Side-chain substitutions in a minibinder against a bacterial GCN5-related N-acetyltransferase

Our target is a bacterial GCN5-related N-acetyltransferase: MQKTFNFDSFNLSLKELDSKEDLLDDDFEFTKLEIAEFLKENLGRYGDPLEDIINSIDYAFSKDKGKGGFVLVLYNAERITGSVVVNDTGMEGYIPEHVLVYIAVDKDCRGKGIGSNLLKETISRCNGDISLHVEYDNPARKLYEKLGFKSKYAEMRYKS

We begin with this 92-residue minibinder: SAKETLKLLSNEDIENYVRKTLKRDGLGDVWDEIKAKADGMSPEEREEFFERAFRAVERKVEEARRARGRSGSFSPAKRAALREAILALLRQ

The site has two main parts. One is an acidic loop, target D25 to T31, which offers backbone groups for hydrogen bonding and is flanked by L23 and L24 on one side and K32, L33 and E34 on the other. The binder lays its second helix along this stretch. The other is a helical patch of target L50, E51 and I54, which meets the binder's first helix.

Every structure and binding change we discuss is a computational prediction, not an observation. Each design is made from the current lead and compared with it, beginning with the starting sequence.

Design 1. We pair L8F with K23H. Binder L8, in the first helix, rests against target L50, E51 and I54, while binder K23, in the second, hydrogen-bonds to the backbone of target D26. As long as both substitutions are included, the binder is predicted to underperform the current lead. F8 keeps target E51 and I54, binder T5 picks up target L50, and H23 finds no lasting partner. The ring may fit poorly, or histidine may be too short; we cannot separate the two.

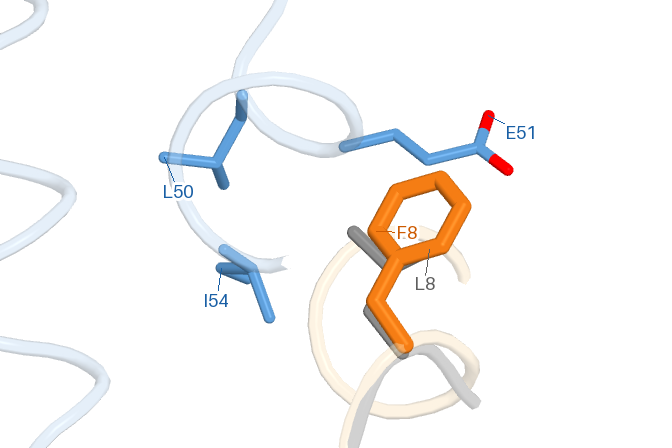
L8F beside target L50, E51 and I54, with the old side chain gray, the new one orange and target residues blue. The close-ups each come from a single predicted structure, whose polar contacts are dashed; the text counts only contacts that most of the models share.

Design 2. Next is N16L, in the second helix. Binder N16 hydrogen-bonds to the backbone of target L23 and touches L24. Where this substitution is made, predicted affinity slips. The leucine touches both target leucines, but its side chain cannot hydrogen-bond, and binder D13 stops packing against target K32. Nonpolar contact apparently does not repay the lost bond.

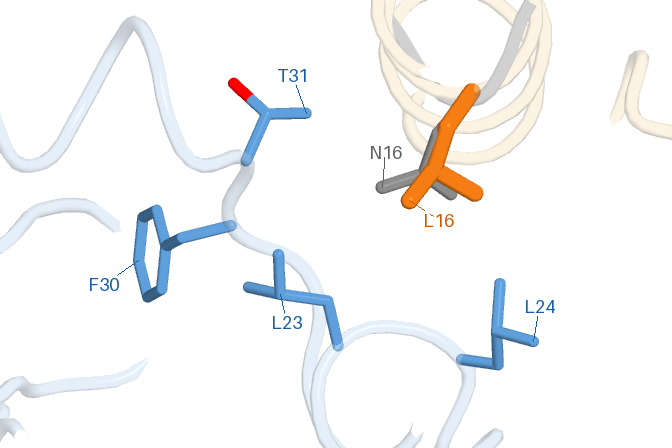
N16L with target L23, L24, F30 and T31.

Design 3. Now take K23A with R24E. Binder K23 bonds to the backbone of target D26; its neighbor R24 bonds to the backbone of target E29 and forms a salt bridge with E34. The modelled interaction suffers badly. No reliable bound arrangement emerges, so we have no new contacts to inspect. Plausibly, removing two positive charges and adding a negative one sets the binder against this acidic surface.

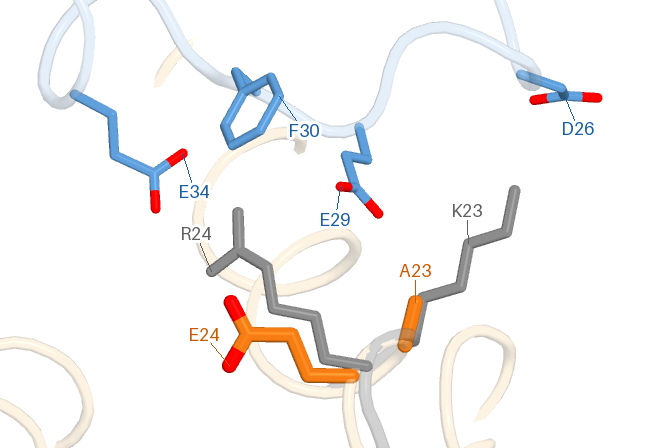
R24E and K23A, overlaid on the earlier design's pose, near target D26, E29, F30 and E34.

Design 4. T5Y replaces a small first-helix residue that touches target L33. With the tyrosine, the computed complex seems more loosely bound. Y5 lies against target L50 instead, and binder Y17 also loses touch with target L33. Leaving that hydrophobic side chain less covered is the likely cost.

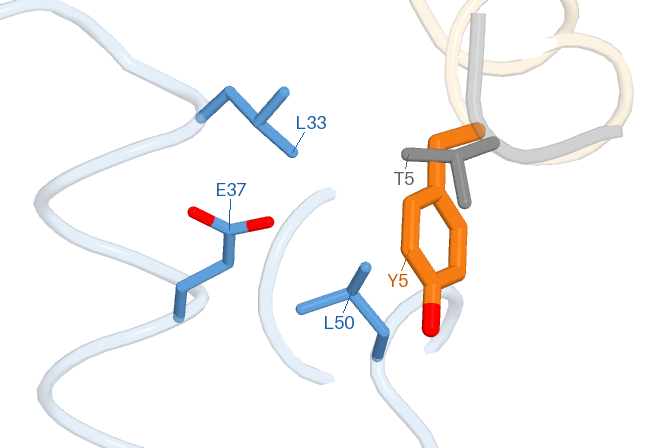
T5Y with target L33, E37 and L50.

Design 5. Here T5L comes with K20L. Binder T5 touches target L33. Binder K20, in the second helix, hydrogen-bonds to the backbones of target L23, F28 and F30 and lies along E29 and T31. With this pair included, the binder is expected to fall far behind the current lead, and it cannot be placed with confidence. Leucine cannot gather backbone carbonyls as lysine's amino group can, which makes K20L my suspect, although neither substitution is tested alone.

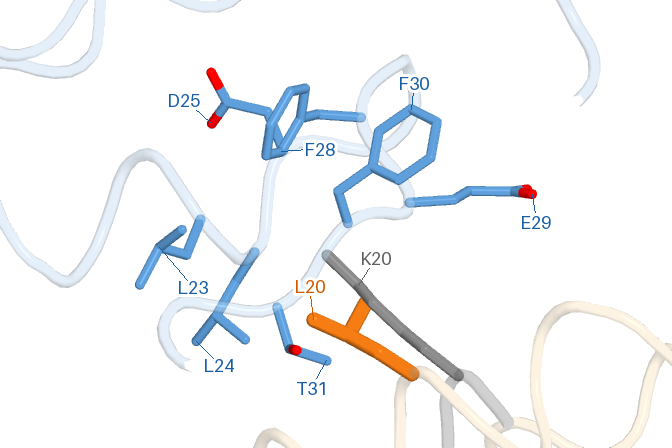
Binder K20L among target L23, L24, D25 and F28 through T31.

Design 6. N16G removes the side chain that bonds to target L23 and touches L24. Where this is done, predicted affinity drops sharply, and the binding geometry becomes uncertain. Glycine offers neither the hydrogen bond nor the packing that leucine retains, and its flexibility may also loosen the helix.

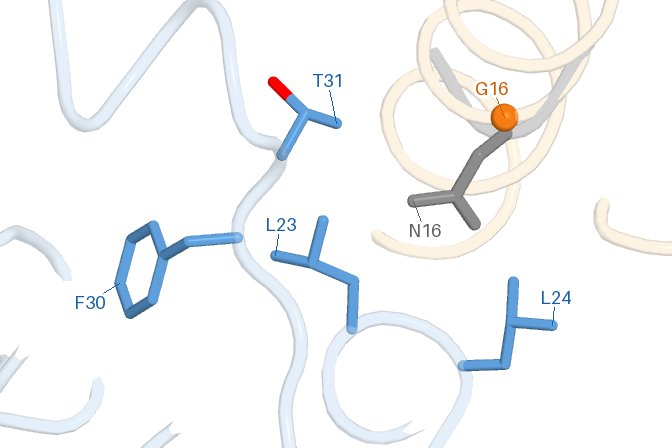
N16G with target L23, L24, F30 and T31.

Design 7. Consider D13Y, early in the second helix. Binder D13 packs against target K32 and forms a salt bridge with it, though it also sits near the like-charged target D58. The predicted interaction suffers greatly, with no dependable placement of the binder. Losing the salt bridge, adding a bulky ring, or both probably outweighs any relief from repulsion.

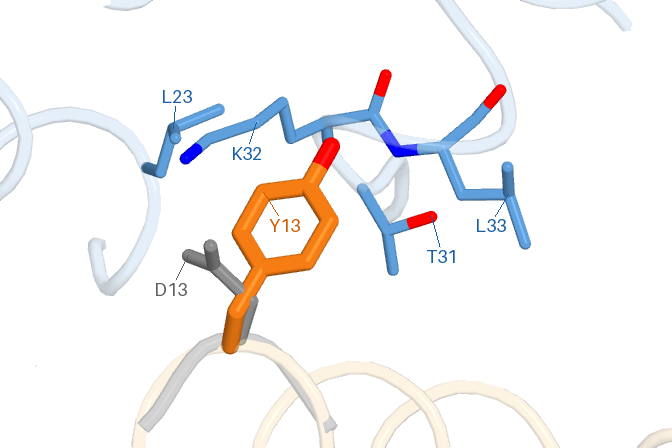
D13Y, overlaid on the earlier design's pose, near target L23, T31, K32 and L33.

Design 8. L8D changes the leucine that sits on target L50, E51 and I54. With aspartate there, the modelled complex seems much more loosely bound, and its arrangement is unresolved. A carboxylate is costly to bury against leucine and isoleucine, and target E51 would probably repel it too.

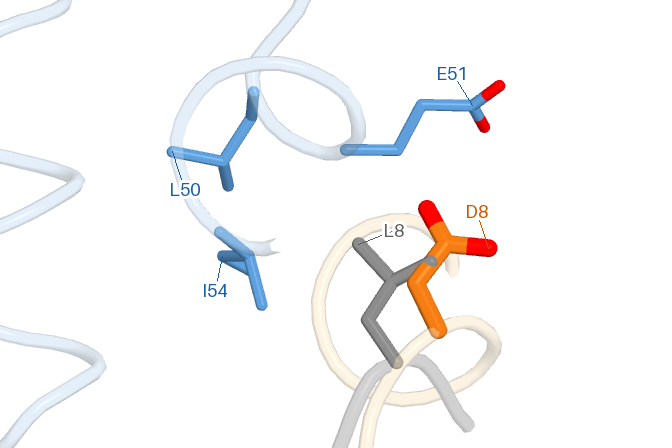
L8D facing target L50, E51 and I54.

Design 9. R24Y replaces the arginine that engages the target's E29 backbone and E34 side chain. As long as it is included, the binder is predicted to trail the current lead by a wide margin. We get no trustworthy structure, but tyrosine cannot form the salt bridge, so positive charge likely matters here.

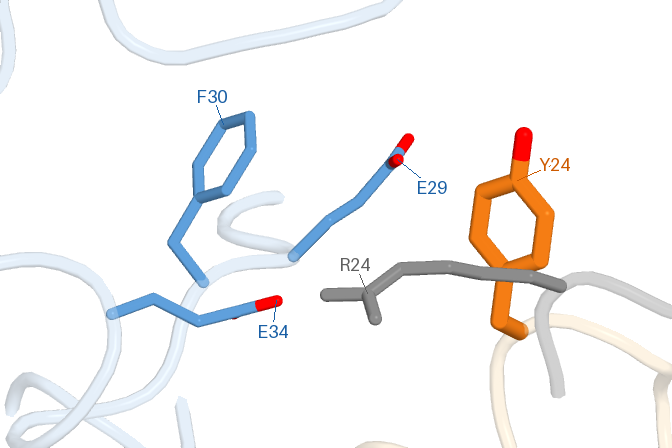
R24Y with target E29, F30 and E34.

Design 10. We combine L9D with N16L. Binder L9, in the loop after the first helix, touches target L33, and binder N16 engages target L23 and L24. Where both are made, computed affinity falls steeply, and no clear binding mode remains. N16L alone costs less, so L9D appears to add damage, presumably by putting a charge against target L33.

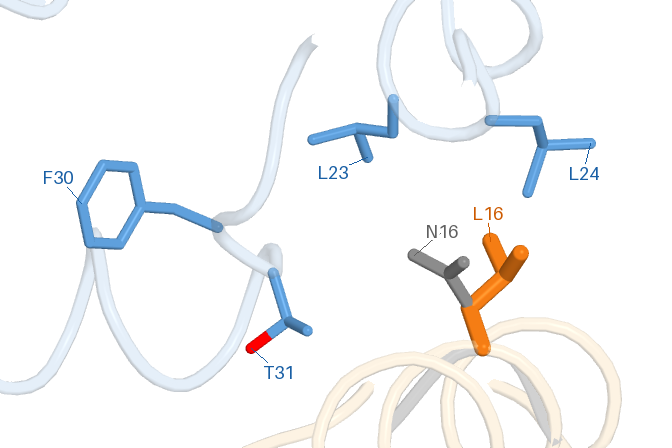
N16L, overlaid on the earlier design's pose, near target L23, L24, F30 and T31.

Design 11. D13E lengthens the acid that pairs with target K32 near target D58. The predicted interaction is essentially unaffected, and we keep the current lead. E13 preserves both the salt bridge and the like-charge neighbor. Binder N16 shifts its backbone bond from target L23 to L24, binder E12 touches target L24, and binder K20 adds a bond to the backbone of target D25. Keeping the charge seems sufficient, and the extra contacts bring no evident gain.

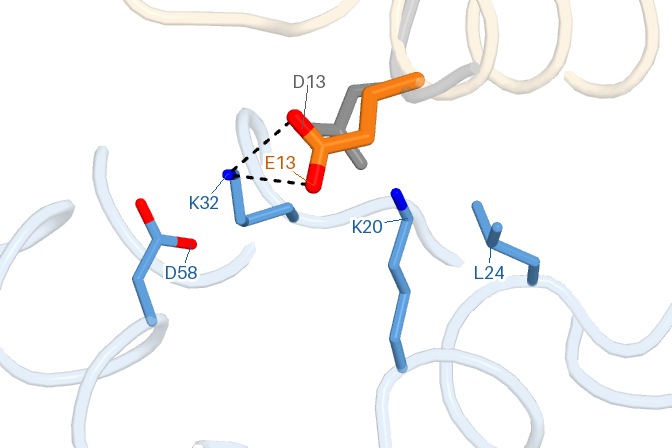
D13E with target K20, L24, K32 and D58.

Design 12. Y17L and R24N both alter the second helix. Binder Y17 covers target T31 and L33, while binder R24 engages target E29 and E34. With these two, the computed complex seems far more loosely bound. L17 keeps only target L33, and N24 holds target E29 without the bridge to E34. Binder N16 and K20 lose their bonds to target L23 and F30, respectively. Gains elsewhere, including a salt bridge from binder K23 to target D26, apparently cannot compensate, and either substitution could be responsible.

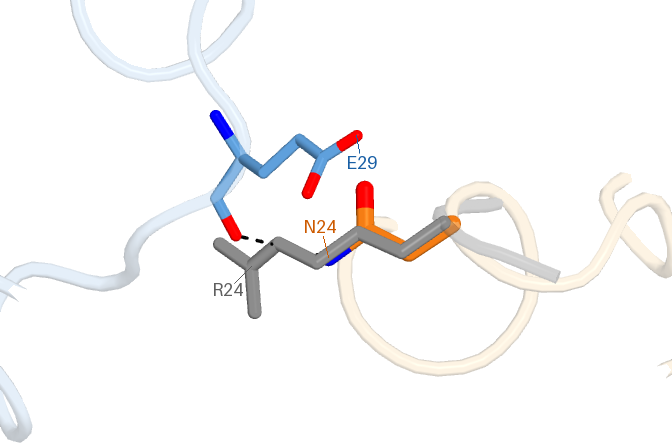
R24N beside target E29, with the old binder overlaid on the new pose.

Design 13. Now N16Q comes with A56L. Binder N16 engages target L23 and L24, whereas binder A56, in the fourth helix, has no regular target contact. As long as both are present, the binder is expected to underperform the current lead severely. Q16 touches target L24 but makes no backbone bond, and binder K20 loses its bond to target F30. Glutamine may be too long for this spot, though L56 could also disturb the binder's own packing.

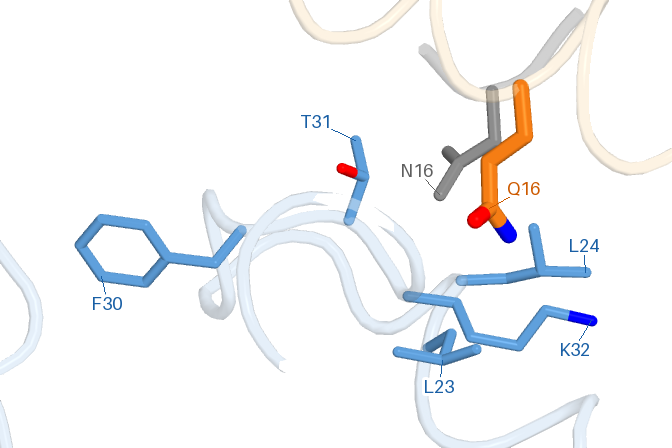
N16Q with target L23, L24, F30, T31 and K32.

Design 14. We try L8V with D13Y, changing the leucine on target L50, E51 and I54 and the aspartate paired with target K32. Where both are made, predicted affinity plunges, and the binder has no convincing position. D13Y does this by itself, so we learn little about the valine.

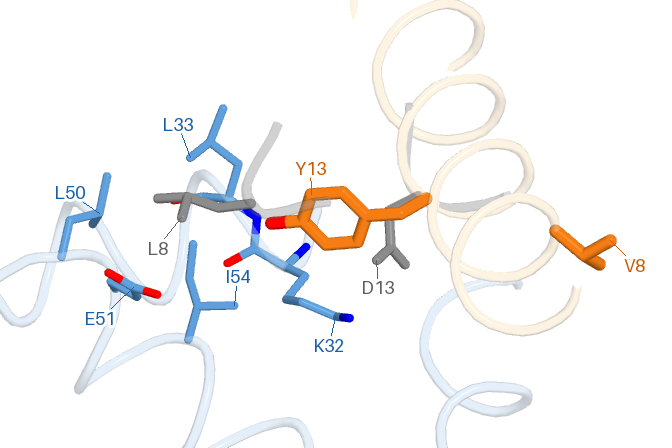
D13Y and L8V, overlaid on the earlier design's pose, near target K32, L33, L50, E51 and I54.

Design 15. This time D13E accompanies I86L. Binder D13 pairs with target K32, and binder I86, in the fifth helix, has no stable target partner. The modelled interaction is about unchanged, so neither is carried forward. The contacts shift just as with D13E alone, and L86 stays out of the interface, suggesting a neutral exchange of similar side chains.

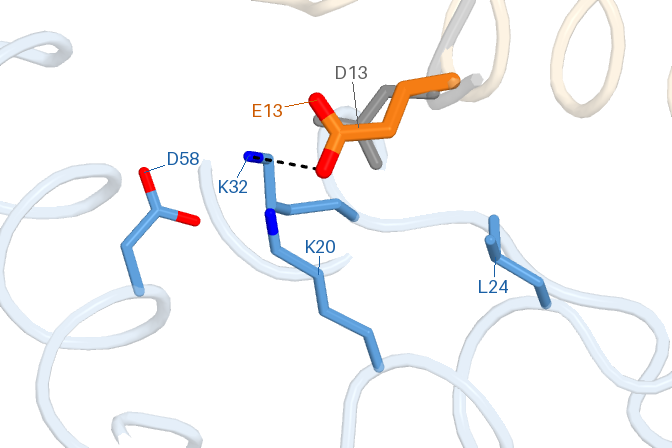
D13E near target K20, L24, K32 and D58.

Design 16. E58Y changes a fourth-helix glutamate that makes no persistent contact with the target. With E58Y, the predicted complex seems more tightly bound, and this becomes the current lead. Y58 packs against target L33 and E37 and hydrogen-bonds to E37. Elsewhere, binder E12 touches target L24, and binder R19 engages target L24 and D26. Binder K23 gives up its backbone bond, and binder D13 is no longer close to target D58. Tyrosine probably suits this spot because its ring covers a leucine while its hydroxyl can bond to an acid that glutamate would repel.

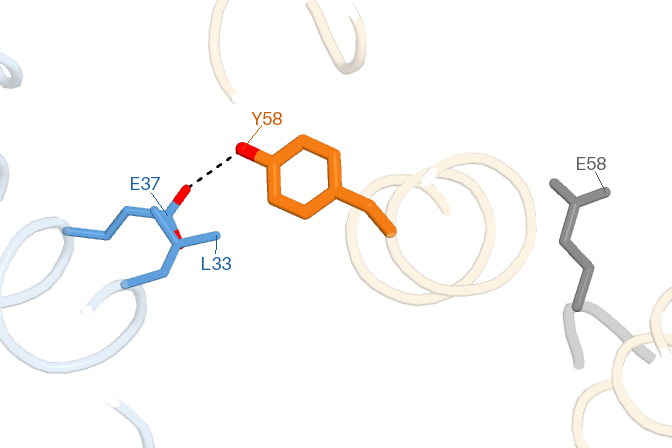
E58Y beside target L33 and E37, with the old binder overlaid on the new pose.

Design 17. Keeping Y58, we make E4D, shortening a first-helix residue with no consistent target contact. Where this substitution is made, computed affinity is preserved, and the current lead stands. D4 finds no partner either, which likely explains the indifference.

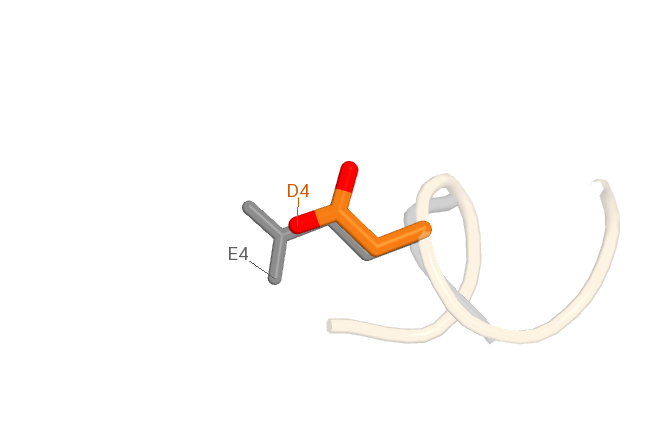
E4D, with no target residue close enough to be drawn.

Design 18. Again on the Y58 background, we pair R19K with K78Q. Binder R19, in the second helix, bonds to the backbone of target L24 and forms a salt bridge with D26; binder K78, in the fifth, has no lasting target contact. The predicted interaction benefits, and both substitutions join the current lead. K19 keeps the salt bridge but loses the backbone bond, and Q78 remains outside the interface. These contacts do not explain the gain, and we cannot assign it to either substitution.

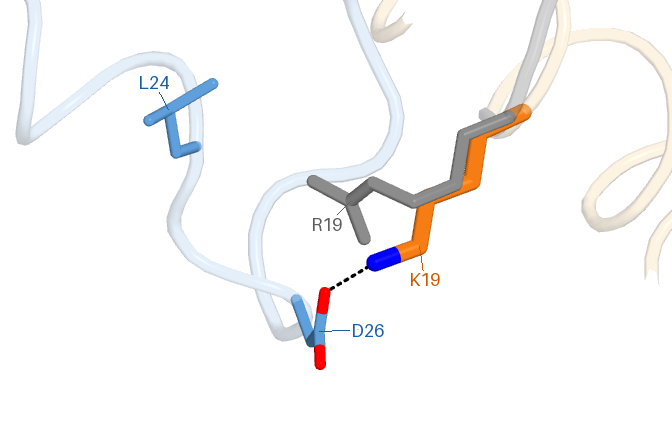
R19K with target L24 and D26.

The best design overall carries R19K, E58Y and K78Q: SAKETLKLLSNEDIENYVKKTLKRDGLGDVWDEIKAKADGMSPEEREEFFERAFRAVYRKVEEARRARGRSGSFSPAQRAALREAILALLRQ

It is predicted to bind far better than the starting design, and its interface is modelled with confidence.

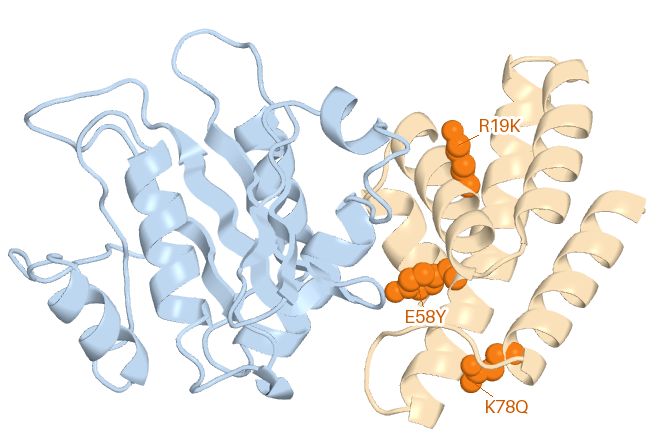
The whole final complex, with the target pale blue, the binder pale orange and side chains that differ from the start as orange spheres.

So what does this target want? The predictions favor a second helix that bonds to the target's backbone and complements its charges. That means lysine at binder position 20, reaching the backbones of target L23, D25, F28 and F30, and asparagine at position 16, bonding beside it. It also means aspartate or glutamate at position 13 for target K32, arginine at 24 for target E29 and E34, and a positive side chain at 19 for target D26.

Around those polar contacts, the predictions favor hydrophobic cover. Binder L8 sits on target L50 and I54, while binder T5, L9, Y17, F54 and Y58 surround target L33. Tyrosine at 58 is the one improvement isolated by a single substitution, and it shares target E37 with a salt bridge from binder R65.

They argue against acids at binder positions 8 and 9, tyrosine at 5, 13 or 24, and replacing N16. Designs that replace binder Y17 or K20 also fare poorly, though always alongside another substitution. On this evidence, the favored course is to preserve the bonds along the acidic loop and add contact at the edge of the site, near target L33 and E37.